# Antibody mutations against a Campylobacterales receiver domain

The target is the Cyclic-phosphate processing Receiver domain-containing protein from Campylobacterales.

Target sequence: MRCMEWKLYLDDIRTPKDPTFVISRTVKDAQNLILTCGVPMFISFDHDLGMDNTLKVHPSGYDFAKWLVEMDMDGIISIPKNFTFIVHSANPVGAENIRIYLHTYMEFKYNEVKAQ

Starting Fv, numbered sequentially along each chain: VH: DVQLQESGPSLVKPSQTLSLTCSVTGDFGRNRPLSWIRKFPGNRLEYMGYVLFERRTRYNPSLKSRISITRDTSKNQYYLDLNSVTTEDTATYYCANMTLSYWGQGTLVTVSA VL: DIVLTQSPATLSVTPGNSVSLSCRASQSDFRMHHWYQQKSHESPRLLIKYEKQLRSGIPSRFSGSGSGTDFTLSINSVETEDFGMYFCQQKFFRGSTFGGGTKLEIK

Computed backbone of the complex, before any changes:
């Protein structure tokens, strides 16, 4: 079963004003949703996603961006051409890492075509 | 349960074309991207290149004029051709997925007169 | 072109001791950094991806660290099954490069 077009908001605490977002509080929850429903047409990323009960830092939004690319490169998921995103994190280094990584990958996937 | 298997000649003469096949079985899936890697005597690894689902390729610049990576989606097979080989192309050749988490067992190809 | 320099080329260790293997990149980039193990007569095996993420099924005595141009694979309390070759890799969507390898051998 493939879900309808959907939007993802990744944040350990905050909730978006737009009620049409599906919210994930951890990278693992976001990964499970994508493996079940496909890649959303839009993601709003946080970078810092808090700690578990043992004070171990959860995987970050940047770790999630890397996972998206790895899964797409291996053909397990398919990031659509119309995919877009923003980063709503206050962490400027983390936010810039996510932006550069995903923008560079989408350019590679869809705009650097060499026919065989 | 994924298996990648390299096959082809174990001996190739200088100036000839080295041609190898990677056959894929199991849960790897059809039409997935695939990479070729080789290991030289002396244990150096070289990433040779890849072919994507839509047949787009990317090759190591050191090999670009001599290498071709192609595939046959109906047979779920992938091919490596390396033209104009010399003894320096003697290596064990591997196929692997794009993330290099699944590797074939490798096939040794010796280039010798 | 990115060059990965691994050191030492050979590391002799008595089982039970801990070791660290070094990998240095000629450039600092937004690239994925991975570590592989290759034992005699086997294909390479991915150990660590993204600098520090241990692949499922790899023993917890392995760990990765580093950023920028300097990366380290650490093995706490080496076991006899750990001897073999270790390779670092930097990966980019358009290509990949490997280090020259470090041989871990019994002292």

Every structure and binding outcome here is computed, and none is measured.

## Loops around the target helices

What does heavy p.Arg32Glu + heavy p.Arg58Leu + light p.Phe30Tyr do?

Prediction: The modelled interaction gets weaker. Originally, heavy Arg32 (CDR-H1) hydrogen-bonds to the target's Asp74 backbone, heavy Arg58 grazes target Glu112, and light Phe30 (CDR-L1) rests on target Asn97 and Ile100. Glutamate near Asp74 might be repelled, but the variant has no reliable pose to check.

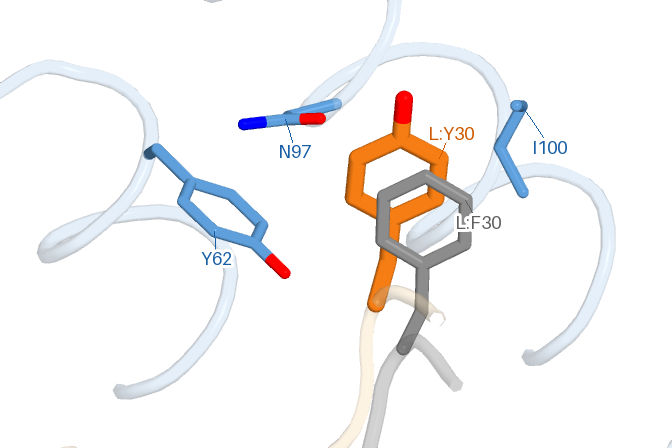
Light p.Phe30Tyr near target Tyr62, Asn97 and Ile100, with the old side chain gray, the new one orange and target residues blue. Here and below, any dashes link polar atoms that lie close in one sampled model; the text counts only contacts that most of the models share.

How does heavy p.Arg56Ile + p.Tyr59His + p.Asn97Ile fare?

Prediction: It is expected to be a much weaker binder, and its placement is uncertain. In the incumbent, the best design so far, heavy Arg56 (CDR-H2) hydrogen-bonds to the target backbone at Phe108, Lys109 and Glu112. Heavy Asn97 (CDR-H3) bonds to target Asp74, while heavy Tyr59 is peripheral. Isoleucine side chains cannot make those bonds, a plausible cause.

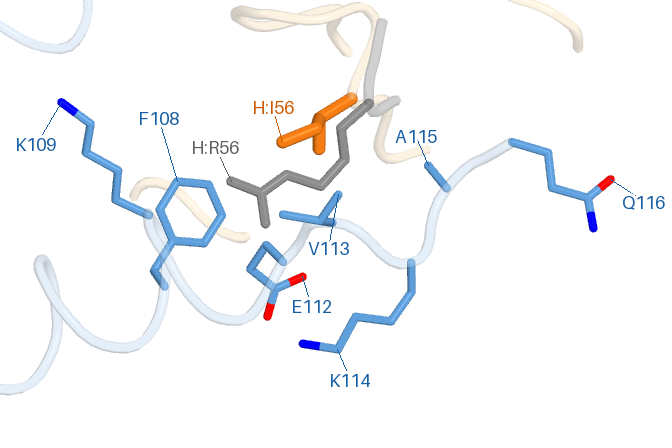
Heavy p.Arg56Ile beside target Phe108, Lys109 and Glu112.

What about light p.Phe92His + p.Phe93Tyr in CDR-L3?

Prediction: The pair underperforms in silico. Light Phe92 only brushes target Thr104, but Phe93 nestles among target Val69, Met73, Tyr101, Thr104, Tyr105 and Phe108. Added polarity may suit this largely hydrophobic patch poorly, though no dependable pose emerges.

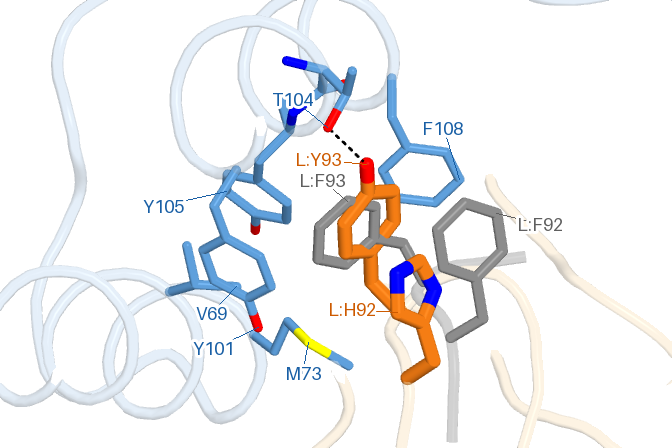
Light p.Phe92His + p.Phe93Tyr with target Met73, Tyr101, Thr104 and Phe108.

How does heavy p.Arg32Gln + light p.Phe30Thr compare?

Prediction: The calculation disfavors it. Shorter side chains could give up heavy Arg32's bond to target Asp74 and light Phe30's packing on target Ile100. With the pose unresolved, neither can be singled out.

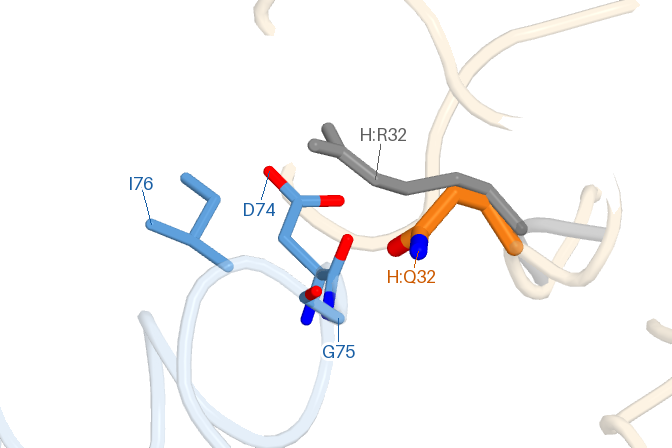
Heavy p.Arg32Gln, laid onto the earlier design's pose, near target Asp74, Gly75 and Ile76.

What follows from heavy p.Pro33Val + p.Tyr59Thr?

Prediction: This step is expected to reduce affinity. Heavy Pro33 (CDR-H1) lies against target Met73 and Asp74; valine keeps Met73 and adds a backbone hydrogen bond to it. Heavy Thr59 loses a faint contact with target Gln116. Heavy Arg56 also stops packing on target Lys114, and light Arg94 on target Phe108, which may outweigh the new bond.

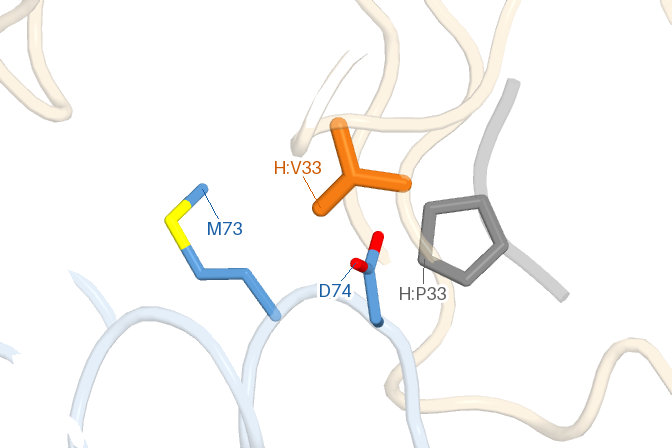
Heavy p.Pro33Val beside target Met73 and Asp74.

## The CDR-H2 arginines

Does heavy p.Arg55Lys matter?

Prediction: The modelled interaction is essentially unchanged. Both residues are positive, and neither holds a lasting target contact.

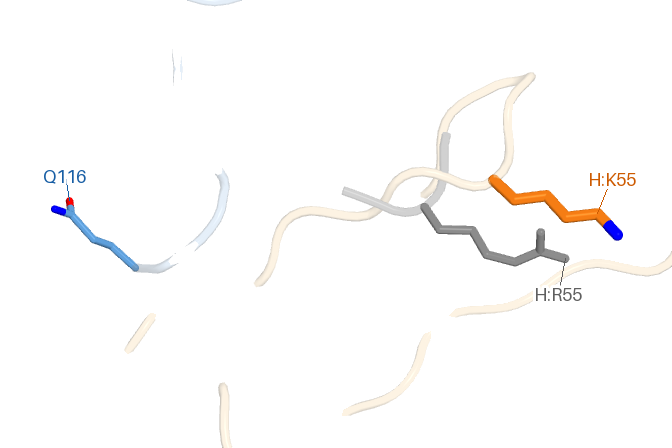
Heavy p.Arg55Lys with target Gln116.

And the neighboring heavy p.Arg56Lys?

Prediction: It performs about as well as the incumbent. Lysine only skims target Phe108, Lys109, Glu112 and Lys114, without arginine's backbone hydrogen bonds. Those bonds thus seem dispensable, at least while the charge remains.

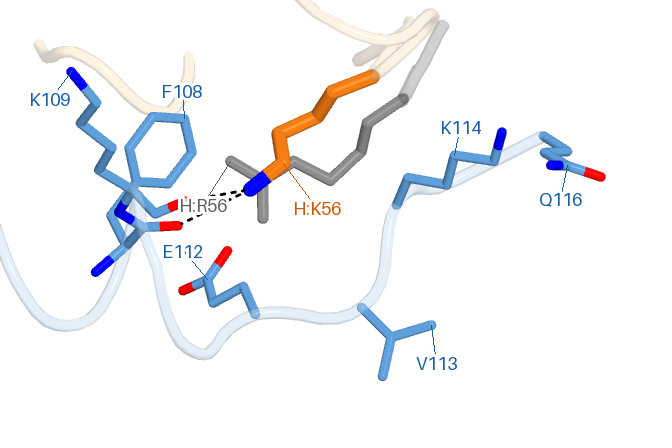
Heavy p.Arg56Lys near target Phe108, Lys109, Glu112 and Lys114.

## CDR-L1 and the heavy loops near target Met73

What happens with light p.Phe30Leu?

Prediction: Expected affinity holds level. Leucine loses target Asn97 but still leans on Ile100, suggesting that an aliphatic side chain suffices. The starting design remains the incumbent.

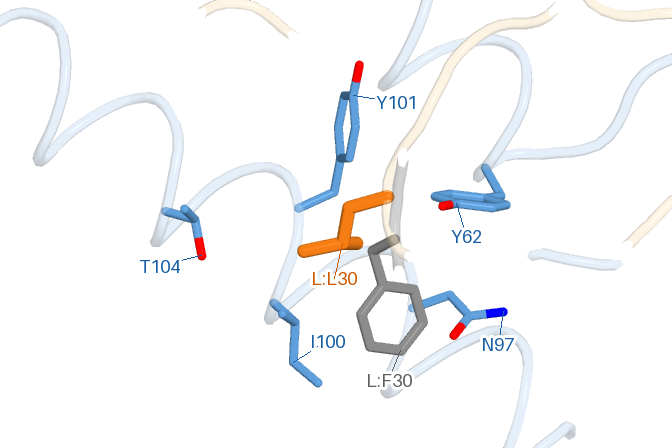
Light p.Phe30Leu with target Asn97, Ile100 and Tyr101.

What is the effect of heavy p.Pro33Tyr + p.Thr99Arg?

Prediction: A weaker binder is expected. Heavy Tyr33 reaches target Phe108 and hydrogen-bonds to Tyr105. In CDR-H3, heavy Arg99 replaces threonine's hydrogen bond to target Asp74 with salt bridges to Glu70 and Asp74. However, the pose shifts, breaking backbone-involving bonds from heavy Met98 to target Asp74 and heavy Arg56 to target Phe108. The added bulk may displace the antibody.

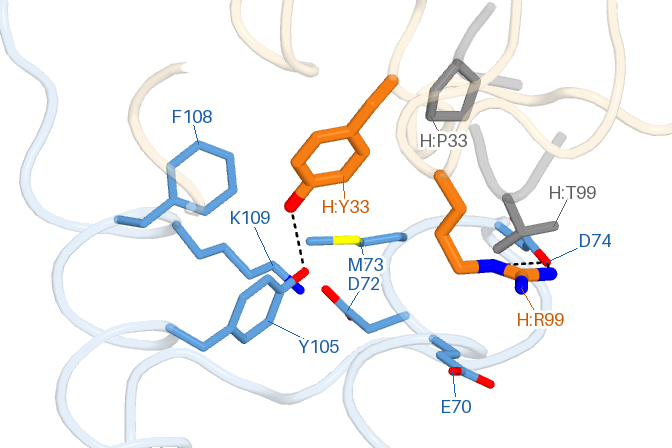
Heavy p.Pro33Tyr + p.Thr99Arg among target Glu70, Met73, Asp74, Tyr105 and Phe108.

Where does light p.Arg31Asp + p.Met32Leu lead?

Prediction: The modelled interaction gets stronger, and this pair becomes the incumbent. Light Arg31 had no stable contact, whereas aspartate approaches target Tyr62 and Lys66. Light Leu32 packs against target Tyr101, which methionine only grazed. Better charge matching near Lys66 and closer hydrophobic packing could both contribute.

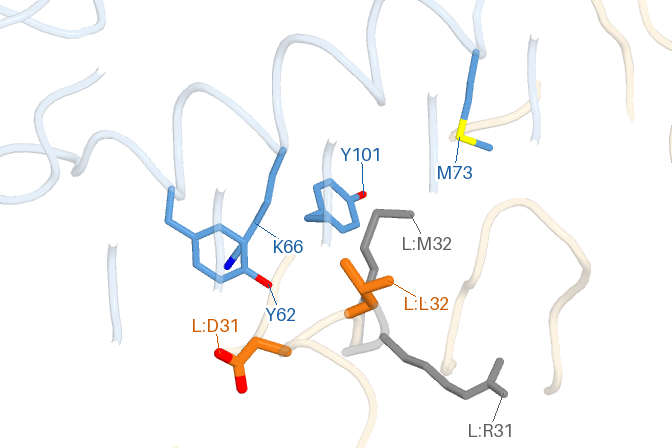
Light p.Arg31Asp + p.Met32Leu with target Tyr62, Lys66 and Tyr101.

## Loops near target Phe108 and Glu70

What does heavy p.Leu52Phe do in CDR-H2?

Prediction: It is expected to enhance affinity greatly and is carried forward. Leucine scarcely reached target Phe108; phenylalanine packs against both Phe108 and Lys109. Neighboring heavy Phe53 also settles onto target Asp72, Gly75 and Lys109, although heavy Pro33 loosens from target Asp74. The larger ring probably seats the loop more snugly.

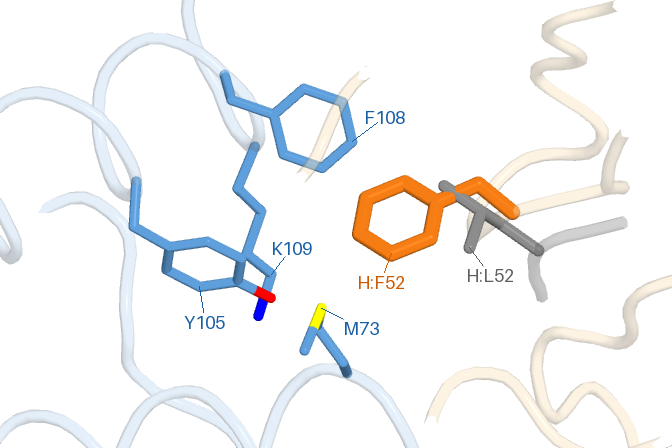
Heavy p.Leu52Phe with target Met73, Tyr105, Phe108 and Lys109.

How does light p.Tyr50Phe + p.Lys91Arg + p.Arg94Gly fare?

Prediction: It outperforms the incumbent in silico and replaces it. Light Phe50 (CDR-L2) packs on target Lys66 and Glu70, where the incumbent's tyrosine packed only on Lys66. In CDR-L3, light Arg91 forms a salt bridge with target Glu70 that lysine lacked. Light Gly94 surrenders packing on target Phe108 and a salt bridge to Glu112. The gains at Glu70 may outweigh these losses, but no mutation is isolated.

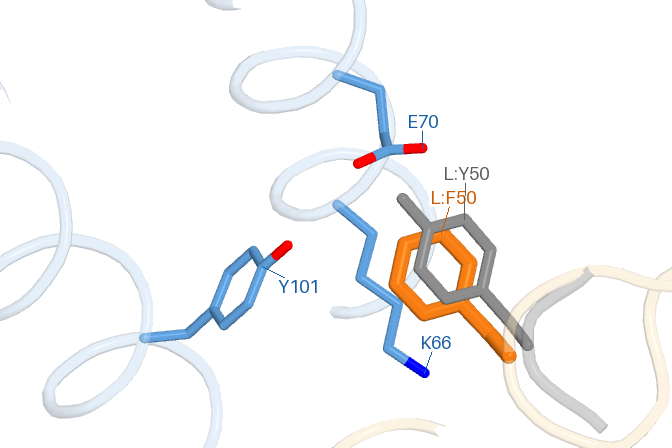
Light p.Tyr50Phe near target Lys66, Glu70 and Tyr101.

What comes of heavy p.Arg58Tyr + light p.Phe93Ser?

Prediction: The calculation shows no real preference, so the incumbent stays. Heavy Tyr58 loses a marginal contact with target Ala115. Light Ser93 abandons phenylalanine's extensive hydrophobic packing and merely brushes target Phe108. The contacts do not explain why this costs so little.

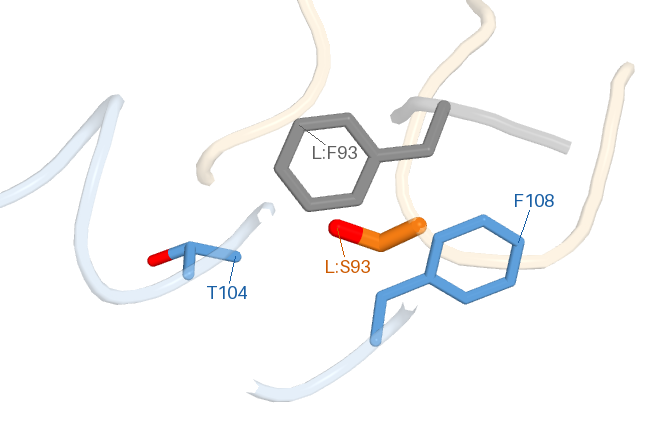
Light p.Phe93Ser near target Thr104 and Phe108, with the old binder laid onto the new pose.

What about heavy p.Pro33His + p.Phe52Arg + p.Tyr59Lys?

Prediction: Expected affinity is about the same. Heavy His33, like proline, lightly touches the target around Asp74, and heavy position 59 stays out of contact. Heavy Arg52 loses the ring's packing on target Met73, Phe108 and Lys109, and heavy Phe53 loses some packing too. New contacts may compensate: heavy Tyr50 hydrogen-bonds to target Glu112, and light Phe30 meets target Thr104.

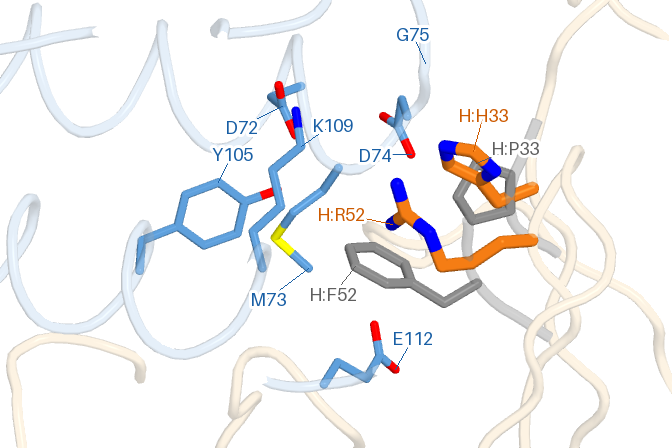
Heavy p.Pro33His + p.Phe52Arg with target Met73, Asp74, Lys109 and Glu112.

Does light p.Phe92Thr change anything?

Prediction: It ties with the incumbent in silico. Light Phe92 now packs on target Thr104 and threonine does not, so this contact appears to contribute little.

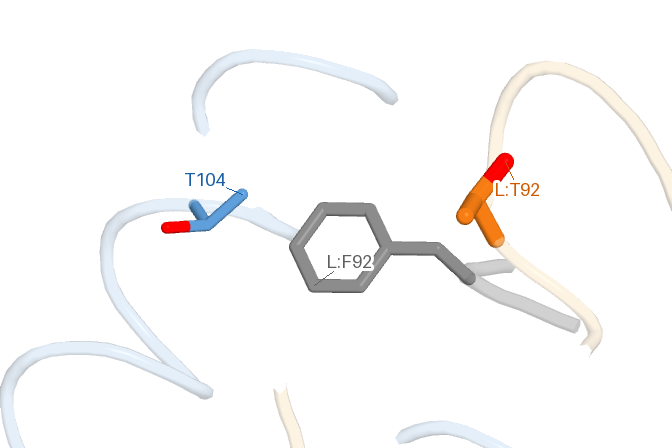
Light p.Phe92Thr beside target Thr104.

How does light p.Gly94Leu compare?

Prediction: Modelled binding is about even, and the incumbent stands. Glycine grazes target Met73, while leucine packs on target Phe108. Light Asp31 gains a backbone hydrogen bond to target Lys66, but light Phe92 leaves target Thr104, so the changes may cancel.

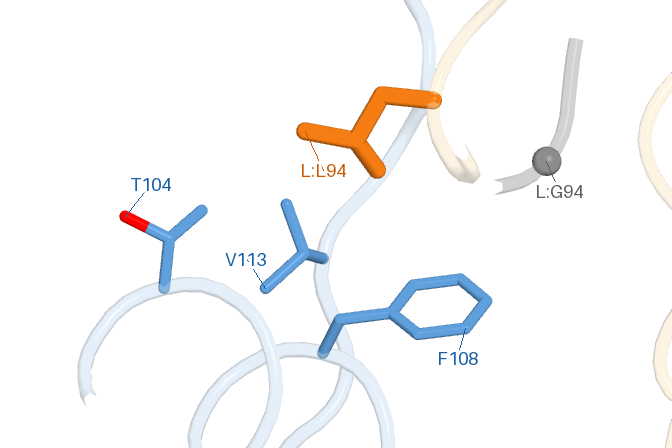
Light p.Gly94Leu near target Thr104, Phe108 and Val113, with the old binder laid onto the new pose.

## The whole interface

The best design carries heavy p.Leu52Phe and light p.Arg31Asp + p.Met32Leu + p.Tyr50Phe + p.Lys91Arg + p.Arg94Gly. It has a confidently modelled interface and is expected to be a much stronger binder than the starting Fv.

Final sequence: VH: DVQLQESGPSLVKPSQTLSLTCSVTGDFGRNRPLSWIRKFPGNRLEYMGYVFFERRTRYNPSLKSRISITRDTSKNQYYLDLNSVTTEDTATYYCANMTLSYWGQGTLVTVSA VL: DIVLTQSPATLSVTPGNSVSLSCRASQSDFDLHHWYQQKSHESPRLLIKFEKQLRSGIPSRFSGSGSGTDFTLSINSVETEDFGMYFCQQRFFGGSTFGGGTKLEIK

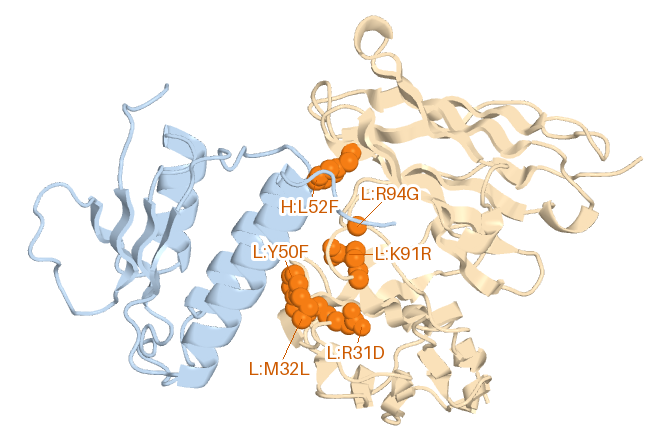
The whole final complex, with the target pale blue, the binder pale orange and side chains that differ from the start as orange spheres.

What does this target want from a binder?

The predictions favor hydrophobic cover over its helices. Phenylalanine at heavy 52, against target Met73, Phe108 and Lys109, gives the clearest gain, although arginine there is tolerated alongside other mutations. Light 30 accepts phenylalanine or leucine against target Ile100, and the favored light Leu32 covers target Tyr101. Light Phe93 packs broadly, yet is replaceable by serine in one combination.

The calculations also favor polar partners for the target's acids. Heavy Asn97, the Met98 backbone and Thr99 hydrogen-bond to target Asp74, with heavy Arg32 alongside. Light Lys49 and Arg91 form salt bridges to target Glu70, and light Phe50 packs against it. Near target Lys66, the favored design has aspartate at light 31. Heavy 56 accepts arginine or lysine.

The changes to avoid are known only from combinations: replacing heavy Arg32 together with light Phe30, putting isoleucine at heavy 56 and 97, enlarging heavy 33 and 99 together, pairing heavy Val33 with Thr59, and pairing light His92 with Tyr93. New hydrogen bonds and salt bridges do not guarantee stronger predicted binding when existing contacts are lost.